# Antibody Fv designs against 5-carboxymethyl-2-hydroxymuconate isomerase

Target, bacterial 5-carboxymethyl-2-hydroxymuconate isomerase: MPHCIIEHSDDLDDQQLINAVFEGTLASGLFEEHDIKTRSQAFIHYQSARSRQSFVHVSAKLLDGRTLQQRAKLSQAILAQLQQLHLSAVSLTVEVLEIETASYAKVVLG

Starting Fv, numbered sequentially along each chain: VH: QVQLVQSGAEVKKPGASVKVSCKASGYDFTDRLIHWVRQAPGQGLEWMGYIGPYSGYTKYNEKFKGKATMTSDTSASTAYMELSSLRSDDTAVYYCARRRLGILGFLYWGQGTTVTVSS VL: DIVMTQSPSTLSASVGDRVTITCKASQSIFTWLAWYQQKPGKAPKLLISDADTLLSGVPSRFSGSGSGTEFTLTISSLQPDDFATYFCQQNLVLPLTFGQGTKLEIK

Predicted complex (target, then binder):
């Protein structure tokens, strides 16, 4: 059950970013393939360092209970896959956010 | 317990093809990737790729694209790797392997399948 | 691709010796390194995960250390069962890559 949300500047390829983040999340070894949910949102209005520097920011949301080391593995794996894209002049950042399990609700409808 | 049991040794002529099987037991086959690793005689280990049995998605090491085709049969809990247009330098031991959740590296390995390509 | 380079390629040692095998990555892999032992005719056996974490059932004479680009596998007091080939493997990016191996032989 991780939700990986990609926010990025609109000059970058959505599907390329989605594929990289999915692969990194899978490589972490923490999740089954069918549980990983990845999506992106492009921003046309943004500013970085008083300019329009390109960016990618990933929020990897997972249920609580993982250790700090496990969470660091997740962000390392995602960042490594983003670096494999060989983008230039871009800021790449990844954060890991815990969802409180006791207040999380889920159902899958057929 | 988790087991990966591979098909037996194969001797093939150049130009033929071979299909190696890897039968999994002791877990839900669709939960984990099956990786394939080769080892030529007296050589090191090379990662060939993986298949995700849930989706059928495959990822290949670029070196083996066009040579290897990975498939699975969920109803038989079995992964397959087919090698086409065999050459003598395809002679190797081929392993299937799997990670355990939360462990880096391959904790579970098949026993290996020796493929010998000779005229 | 991340190139993994082991040294030495062959190591001769006696029972009771302390041995060290090194593995260098061509770029930082943080702690995404595994060590394997392989005996002739057998599949590799995972010894160490995450650079320094011993797998259950692996003797305590084995230890791993390192991060970034340099890693070591140490056997503190070599036993007859330890004569084998050892491989490191990076698990951070595809393609997954192994070191070329270190054959540990009896002197």
């Amino acid at each position: 059950m991780p939700h990986c949300i990609i926010e990025h500047s609109d000059d970058l390829d959505d599907q390329q970013l989605i594929n990289a983040v999915f692969e990194g999340t899978l490589a972490s070894g923490l999740f089954e393939e069918h549980d990983i949910k990845t999506r992106s949102q492009a921003f046309i209005h943004y500013q970085s360092a008083r300019s329009r520097q390109s960016f990618v920011h990933v929020s990897a949301k997972l249920l609580d209970g993982r250790t700090l080391q496990q969470r660091a593995k997740l962000s390392q794996a995602i960042l490594a896959q983003l670096q494999q894209l060989h983008l230039s002049a871009v800021s790449l950042t990844v954060e890991v956010l815990e969802i409180e399990t006791a207040s999380y609700a889920k159902v899958v409808l057929g | 317990q988790v087991q990966l049991v591979q098909s037996g040794a194969e001797v093939k002529k150049p130009g033929a093809s071979v299909k190696v099987s890897c039968k999994a037991s002791g877990y839900d086959f669709t939960d984990r990737l099956i990786h394939w690793v080769r080892q030529a005689p007296g050589q090191g280990l090379e990662w060939m790729g993986y298949i995700g049995p849930y989706s059928g998605y495959t990822k290949y090491n670029e070196k083996f694209k066009g040579k290897a085709t990975m498939t699975s049969d969920t109803s038989a809990s079995t992964a397959y790797m087919e090698l086409s247009s065999l050459r003598s330098d395809d002679t190797a031991v081929y392993y299937c392997a799997r990670r355990r959740l939360g462990i880096l590296g391959f904790l579970y390995w098949g026993q290996g399948t020796t493929v010998t390509v000779s005229s | 691709d991340i190139v993994m380079t082991q040294s030495p390629s062959t190591l001769s040692a006696s029972v009771g010796d302390r041995v060290t095998i090194t593995c260098k990555a061509s770029q930082s892999i943080f702690t995404w390194l595994a060590w394997y032992q392989q005996k002739p005719g057998k599949a590799p056996k995972l010894l160490i995960s995450d650079a320094d974490t011993l797998l259950s059932g692996v003797p305590s004479r084995f230890s791993g250390s390192g991060s970034g680009t340099e890693f070591t596998l140490t056997i503190s007091s070599l036993q007859p069962d330890d004569f084998a080939t050892y491989f490191c493997q990076q698990n951070l990016v595809l393609p997954l890559t192994f070191g070329q191996g270190t054959k540990l032989e009896i002197k």

All structures and outcomes here are predicted, and none is measured.

## 1. Light-chain L92K

Light-chain L92, in CDR-L3, rests against target A80. With lysine here, the predicted verdict is an impaired binder, so the starting design remains the parent, the best so far. No reliable pose emerges, but a charge probably suits this small nonpolar patch poorly.

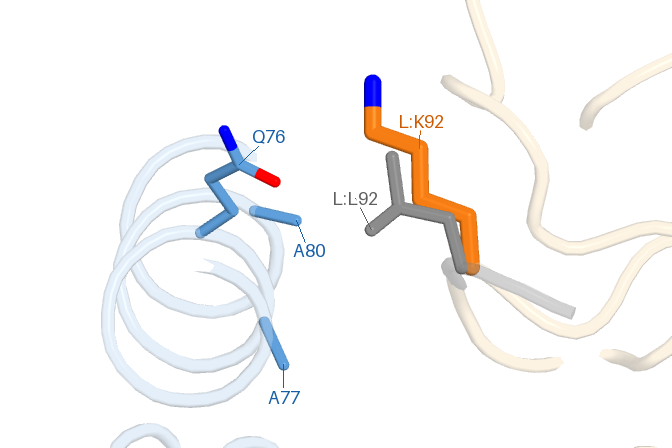
Light-chain L92K, with the old side chain gray, the new one orange, and target Q76, A77 and A80 blue. In every panel, a dashed line is a polar contact in that particular model; the text goes by what most predictions agree on, which may be fewer bonds.

## 2. Heavy-chain S55V

Heavy-chain S55, in CDR-H2, hydrogen-bonds to target E33. Relative to the parent, S55V is predicted to be detrimental to binding and is dropped. The variant cannot be placed with confidence. A branched, nonpolar side chain may sit badly beside the carboxylate.

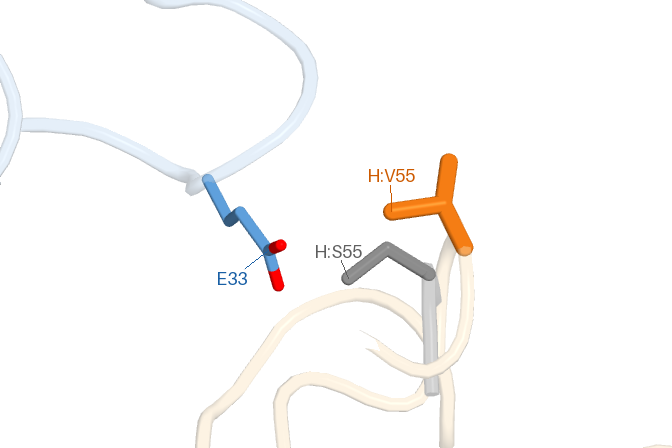
Heavy-chain S55V beside target E33.

## 3. Heavy-chain G102K and light-chain D50M

Heavy-chain G102 (CDR-H3) shares a backbone hydrogen bond with target G29. Light-chain D50 (CDR-L2) hydrogen-bonds to target Q69 and forms a salt bridge with K73. Built into the parent, the replacements loosen predicted binding and are discarded. The pose is uncertain. Losing the salt bridge could be responsible, as could adding the lysine.

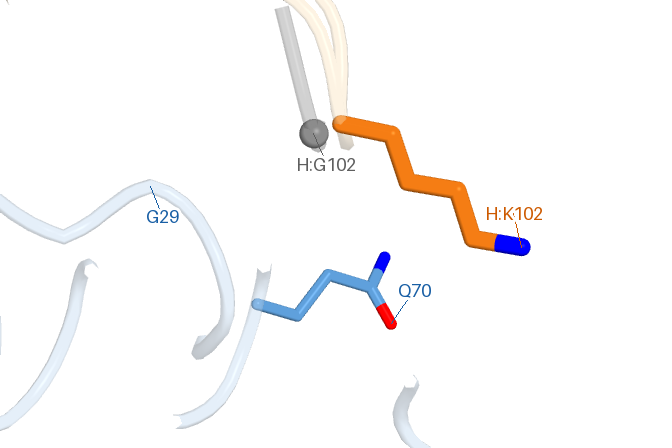
Heavy-chain G102K, laid onto the parent's pose, with target G29 and Q70.

## 4. Heavy-chain Y54W and light-chain D50N

Heavy-chain Y54 (CDR-H2) lies against target H34, while light-chain D50 engages target Q69 and K73. We'd expect this variant to bind more weakly than the parent, which stays. With no dependable pose, the larger ring and the missing charge are both plausible causes.

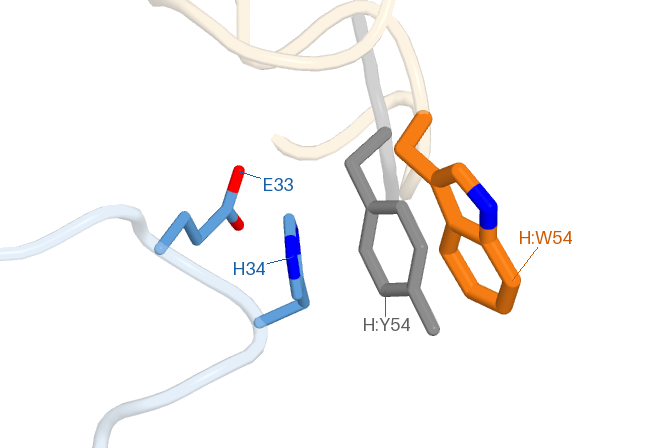
Heavy-chain Y54W, laid onto the parent's pose, with target E33 and H34.

## 5. Light-chain F30T and W32L

In light-chain CDR-L1, F30 touches target Q76, and W32 contacts target A27, S28, K73 and A77 while hydrogen-bonding to Q76. The computed effect of the pair on binding is detrimental, and neither is kept. The new contacts are unresolved, but removing two aromatic rings may leave these helices poorly covered.

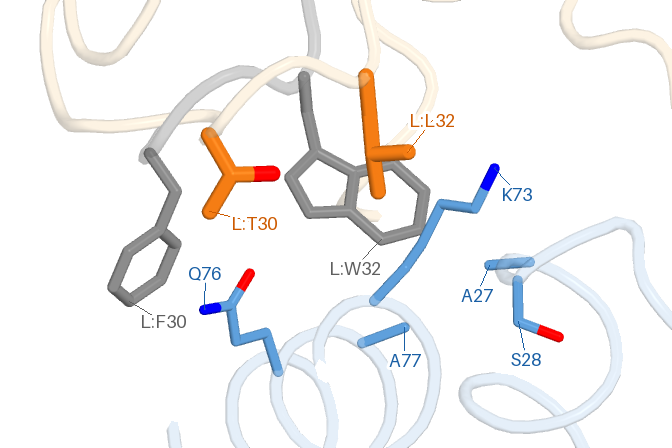
Light-chain W32L and F30T with target A27, S28, K73, Q76 and A77.

## 6. Heavy-chain L101V and light-chain W32D

Heavy-chain L101 (CDR-H3) nestles against target loop residues L30 and F31, and light-chain W32 spans the target helices bearing A27 and K73. The predicted verdict is an impaired binder, and the parent stands. No clear pose results. Both replacements shrink nonpolar surface, so either could cost packing.

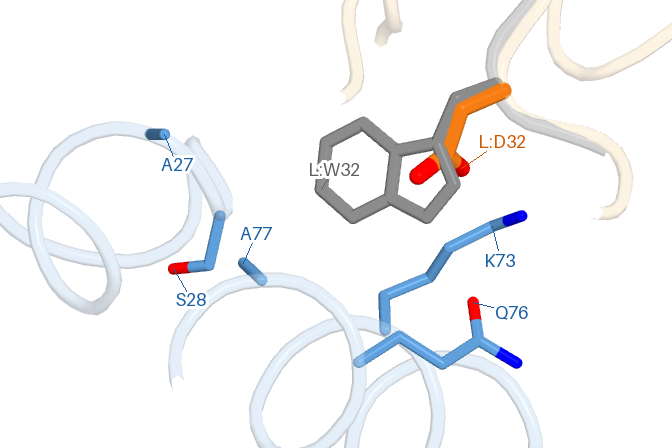
Light-chain W32D, laid onto the parent's pose, with target A27, S28, K73, Q76 and A77.

## 7. Heavy-chain Y50L

Heavy-chain Y50 (CDR-H2) lies along target E23 and hydrogen-bonds to it. Y50L is predicted to harm binding relative to the parent and is dropped. Its pose is uncertain, but leucine lacks both the hydroxyl and the flat ring, which probably explains the loss.

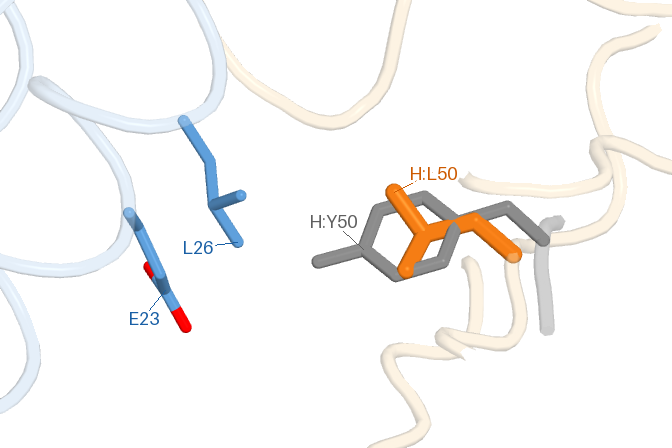
Heavy-chain Y50L with target E23 and L26.

## 8. Heavy-chain Y54N

Heavy-chain Y54 leans on target H34. Introduced alone, Y54N loosens modelled binding and is set aside. There is no trustworthy pose, though a small amide is probably a poor substitute for a ring against histidine.

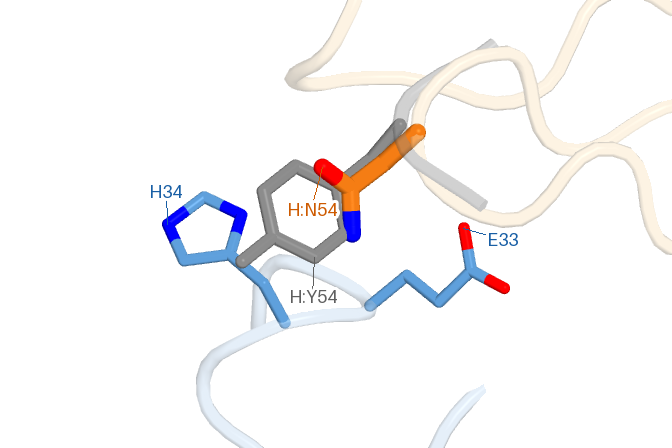
Heavy-chain Y54N with target E33 and H34.

## 9. Heavy-chain D31S

Heavy-chain D31 (CDR-H1) touches target E32, bringing two negative charges close. For D31S, we'd expect binding on par with the parent, which is retained. Serine hardly reaches E32, so relief from repulsion may be offset by lost contact.

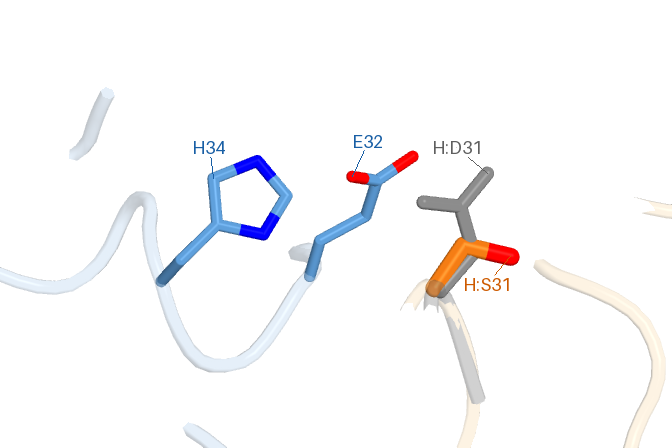
Heavy-chain D31S with target E32 and H34.

## 10. Heavy-chain S55K

Lysine replaces heavy-chain S55, the hydrogen-bond partner of target E33. The predicted effect on binding is neutral, and the parent stays. Lysine only grazes E33 and forms no salt bridge. The serine's bond thus looks dispensable, suggesting that valine's penalty comes from its shape or nonpolar character.

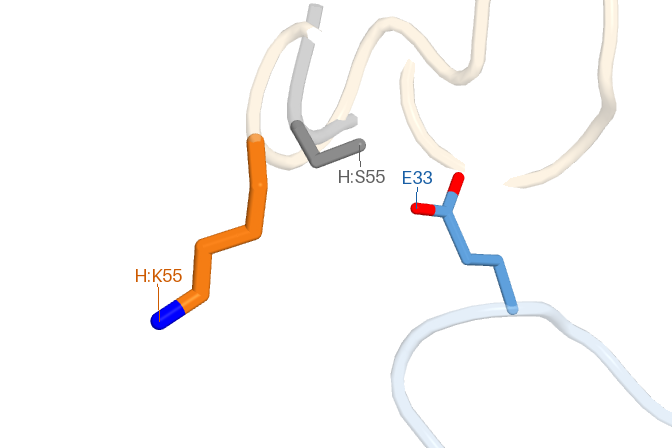
Heavy-chain S55K beside target E33.

## 11. Light-chain W32F

Light-chain W32 contacts target A27, S28, K73 and A77 and hydrogen-bonds to Q76. With phenylalanine here, the predicted verdict is a greatly improved binder, which becomes the parent.

F32 sits against target K73, Q76 and A77, giving up the hydrogen bond and the contacts with A27 and S28. Heavy-chain L104 and light-chain D50 now pack against target K73, and light-chain L92 reaches target A77. Heavy-chain R99 loses its hydrogen bond to the backbone of target A27. The smaller ring may let neighboring loops settle closer to the K73 helix.

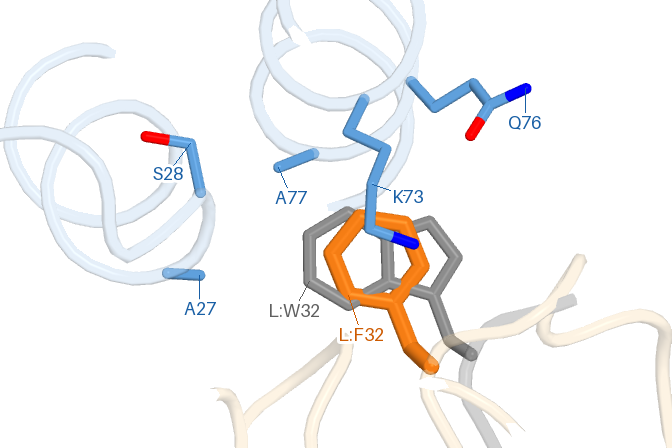
Light-chain W32F with target A27, S28, K73, Q76 and A77.

## 12. Light-chain F30W and L94I

Light-chain F30 touches target Q76, while light-chain L94 (CDR-L3) touches target E23 and hydrogen-bonds through its backbone to Q84. The pair is predicted to be neutral for binding relative to the parent and is not adopted. Both new residues keep those contacts, probably because the chemistry changes little, although light-chain L92 loses a backbone hydrogen bond to target Q81.

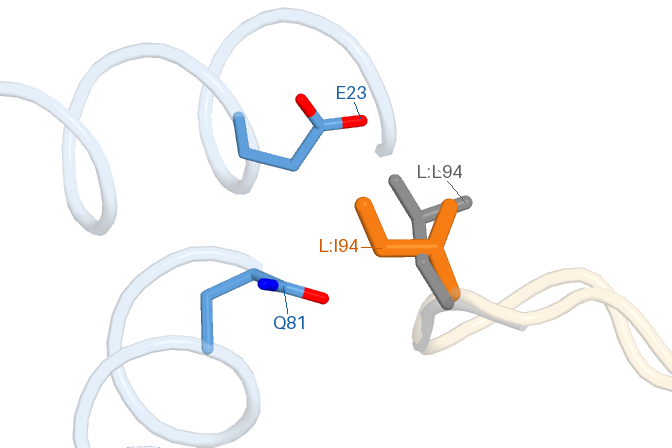
Light-chain L94I with target E23 and Q81.

## 13. Heavy-chain G52S and light-chain F30Y

Heavy-chain G52 (CDR-H2) scarcely meets target E33, and light-chain F30 rests on target Q76. Together the replacements tighten predicted binding, and this design becomes the parent. Heavy-chain S52 adds a hydrogen bond to target E33. Light-chain Y30 stays on target Q76, while light-chain F32 loses that contact. The new bond is a plausible cause, but neither replacement is tested alone.

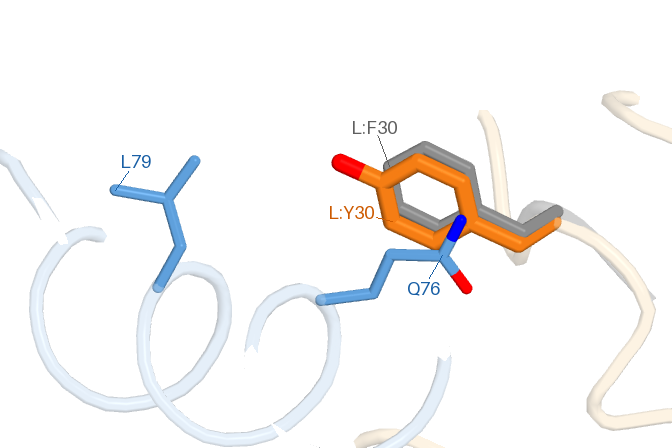
Light-chain F30Y with target Q76 and L79.

## 14. Heavy-chain G102E

Heavy-chain G102 bonds backbone to backbone with target G29. For G102E, we'd expect binding to match that of the parent, which stays. Glutamate keeps the bond and adds a salt bridge to target R66, while heavy-chain L101 loses contact with target L30. The cost of stripping water from the charges may cancel the gain.

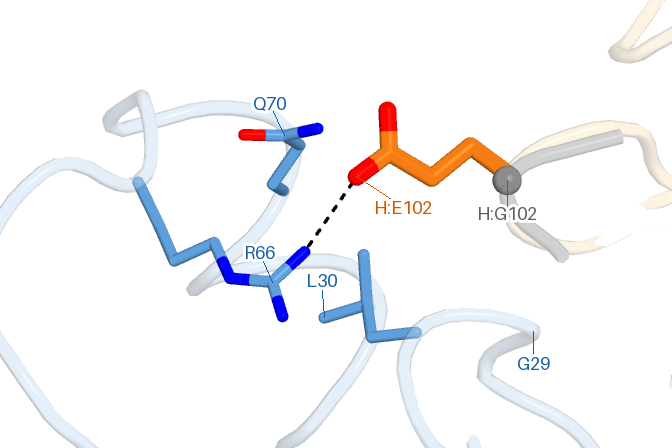
Heavy-chain G102E with target G29, L30, R66 and Q70.

## 15. Light-chain Y30L and V93H

Light-chain Y30 touches target Q76, and light-chain V93 (CDR-L3) touches target A80 and Q84. The computed effect on binding is strongly detrimental, and the pair is discarded.

Both positions keep their contacts, and H93 adds a hydrogen bond to target Q81. Heavy-chain L33 gains contact with target L26 and E33, but heavy-chain Y50 loses its packing and bond with target E23, and heavy-chain S55 its bond to target E33. Either replacement may shift the Fv at the expense of CDR-H2.

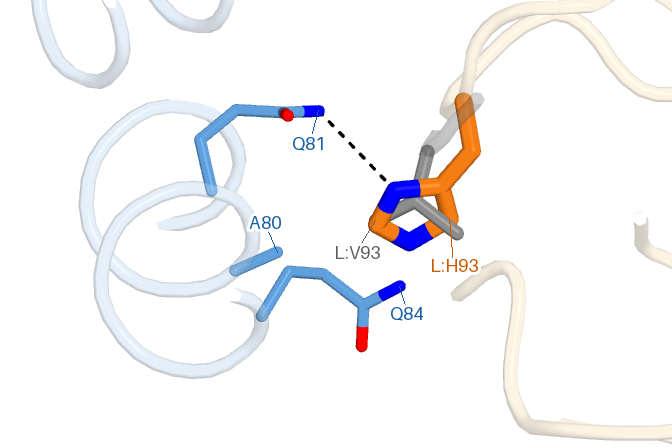
Light-chain V93H with target A80, Q81 and Q84.

## 16. Heavy-chain G102E and light-chain D52S

Heavy-chain G102 bonds to the backbone of target G29, whereas light-chain D52 (CDR-L2) has no lasting target contact. The predicted verdict is an equivalent binder, and the parent is unchanged. E102 keeps the backbone bond and again pairs with target R66. Light-chain S52 also makes no stable contact, so it probably contributes little.

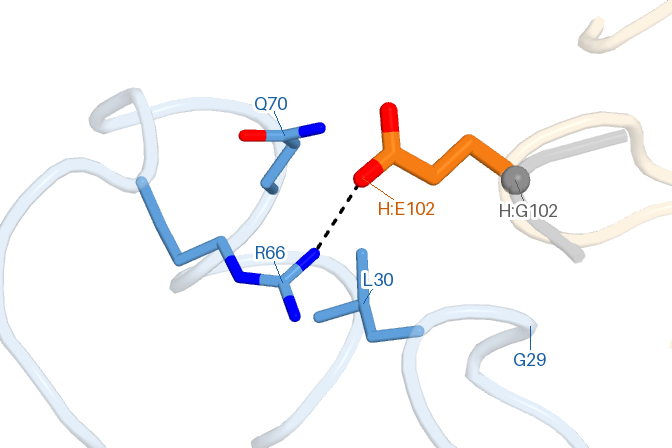
Heavy-chain G102E beside target G29, L30, R66 and Q70.

## 17. Heavy-chain T30K and G102E

Heavy-chain T30 (CDR-H1) makes no consistent target contact, and heavy-chain G102 bonds to target G29. Relative to the parent, the pair is predicted to be neutral for binding and is not kept. K30 finds no steady partner, E102 holds target G29 and R66, and heavy-chain L101 loses target L30. The salt bridge again seems to bring no net benefit.

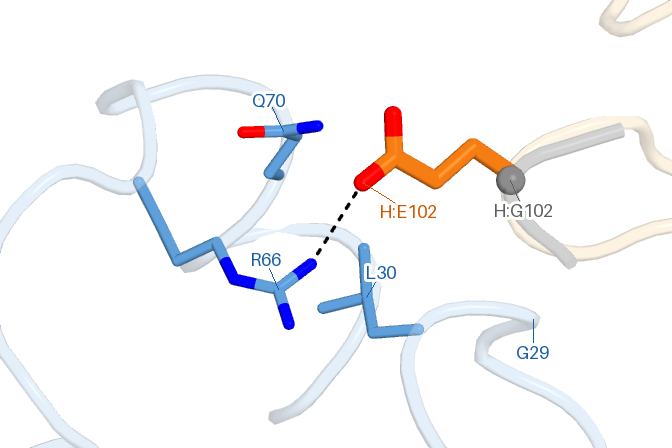
Heavy-chain G102E near target G29, L30, R66 and Q70.

## 18. Heavy-chain S55R and light-chain L92Y

Heavy-chain S55 hydrogen-bonds to target E33. Light-chain L92 fits against target A77 and A80, with its backbone bonded to Q81. Built into the parent, the replacements sharply loosen predicted binding and are dropped. No reliable pose emerges. Both side chains grow, so crowding at either site is possible.

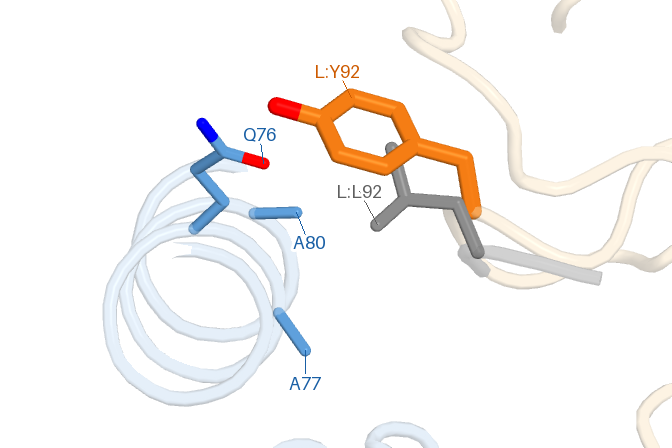
Light-chain L92Y with target Q76, A77 and A80.

## What the predictions favor

Design 13 is the best overall, carrying light-chain W32F and F30Y and heavy-chain G52S. Its interface is modelled with confidence, and its predicted binding is far better than the starting design's.

Final sequence: VH: QVQLVQSGAEVKKPGASVKVSCKASGYDFTDRLIHWVRQAPGQGLEWMGYISPYSGYTKYNEKFKGKATMTSDTSASTAYMELSSLRSDDTAVYYCARRRLGILGFLYWGQGTTVTVSS VL: DIVMTQSPSTLSASVGDRVTITCKASQSIYTFLAWYQQKPGKAPKLLISDADTLLSGVPSRFSGSGSGTEFTLTISSLQPDDFATYFCQQNLVLPLTFGQGTKLEIK

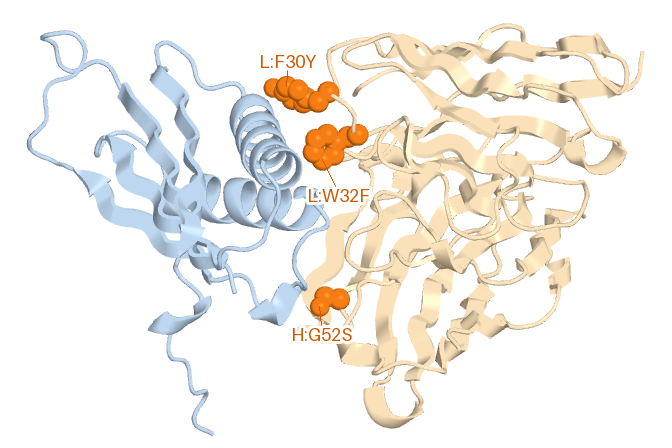
The final complex, with the target pale blue, the binder pale orange and side chains that differ from the start as orange spheres.

Along the target helix from K73 to Q84, the predictions favor close packing. The clearest preference is phenylalanine over tryptophan at light-chain 32. Around it, the favored light chain has an aromatic ring at 30, compact nonpolar residues at 92 to 94, and T31 and D50 as polar partners for target K73.

On the heavy chain, the predictions favor tyrosines at 50 and 54, against target E23 and H34. The best design also offers serine hydroxyls at 52 and 55 to target E33, pairs R32 with target E32, and sets L101 against target L30 and F31.

Replacements to avoid are lysine at light-chain 92 and, on the heavy chain, leucine at 50, asparagine at 54 and valine at 55. Removing the light-chain rings at 30 or 32, neutralizing light-chain D50, or enlarging light-chain 92 or 93 also looks unfavorable, though that evidence comes only from paired replacements. An added salt bridge to target R66 is tolerated but brings no predicted gain.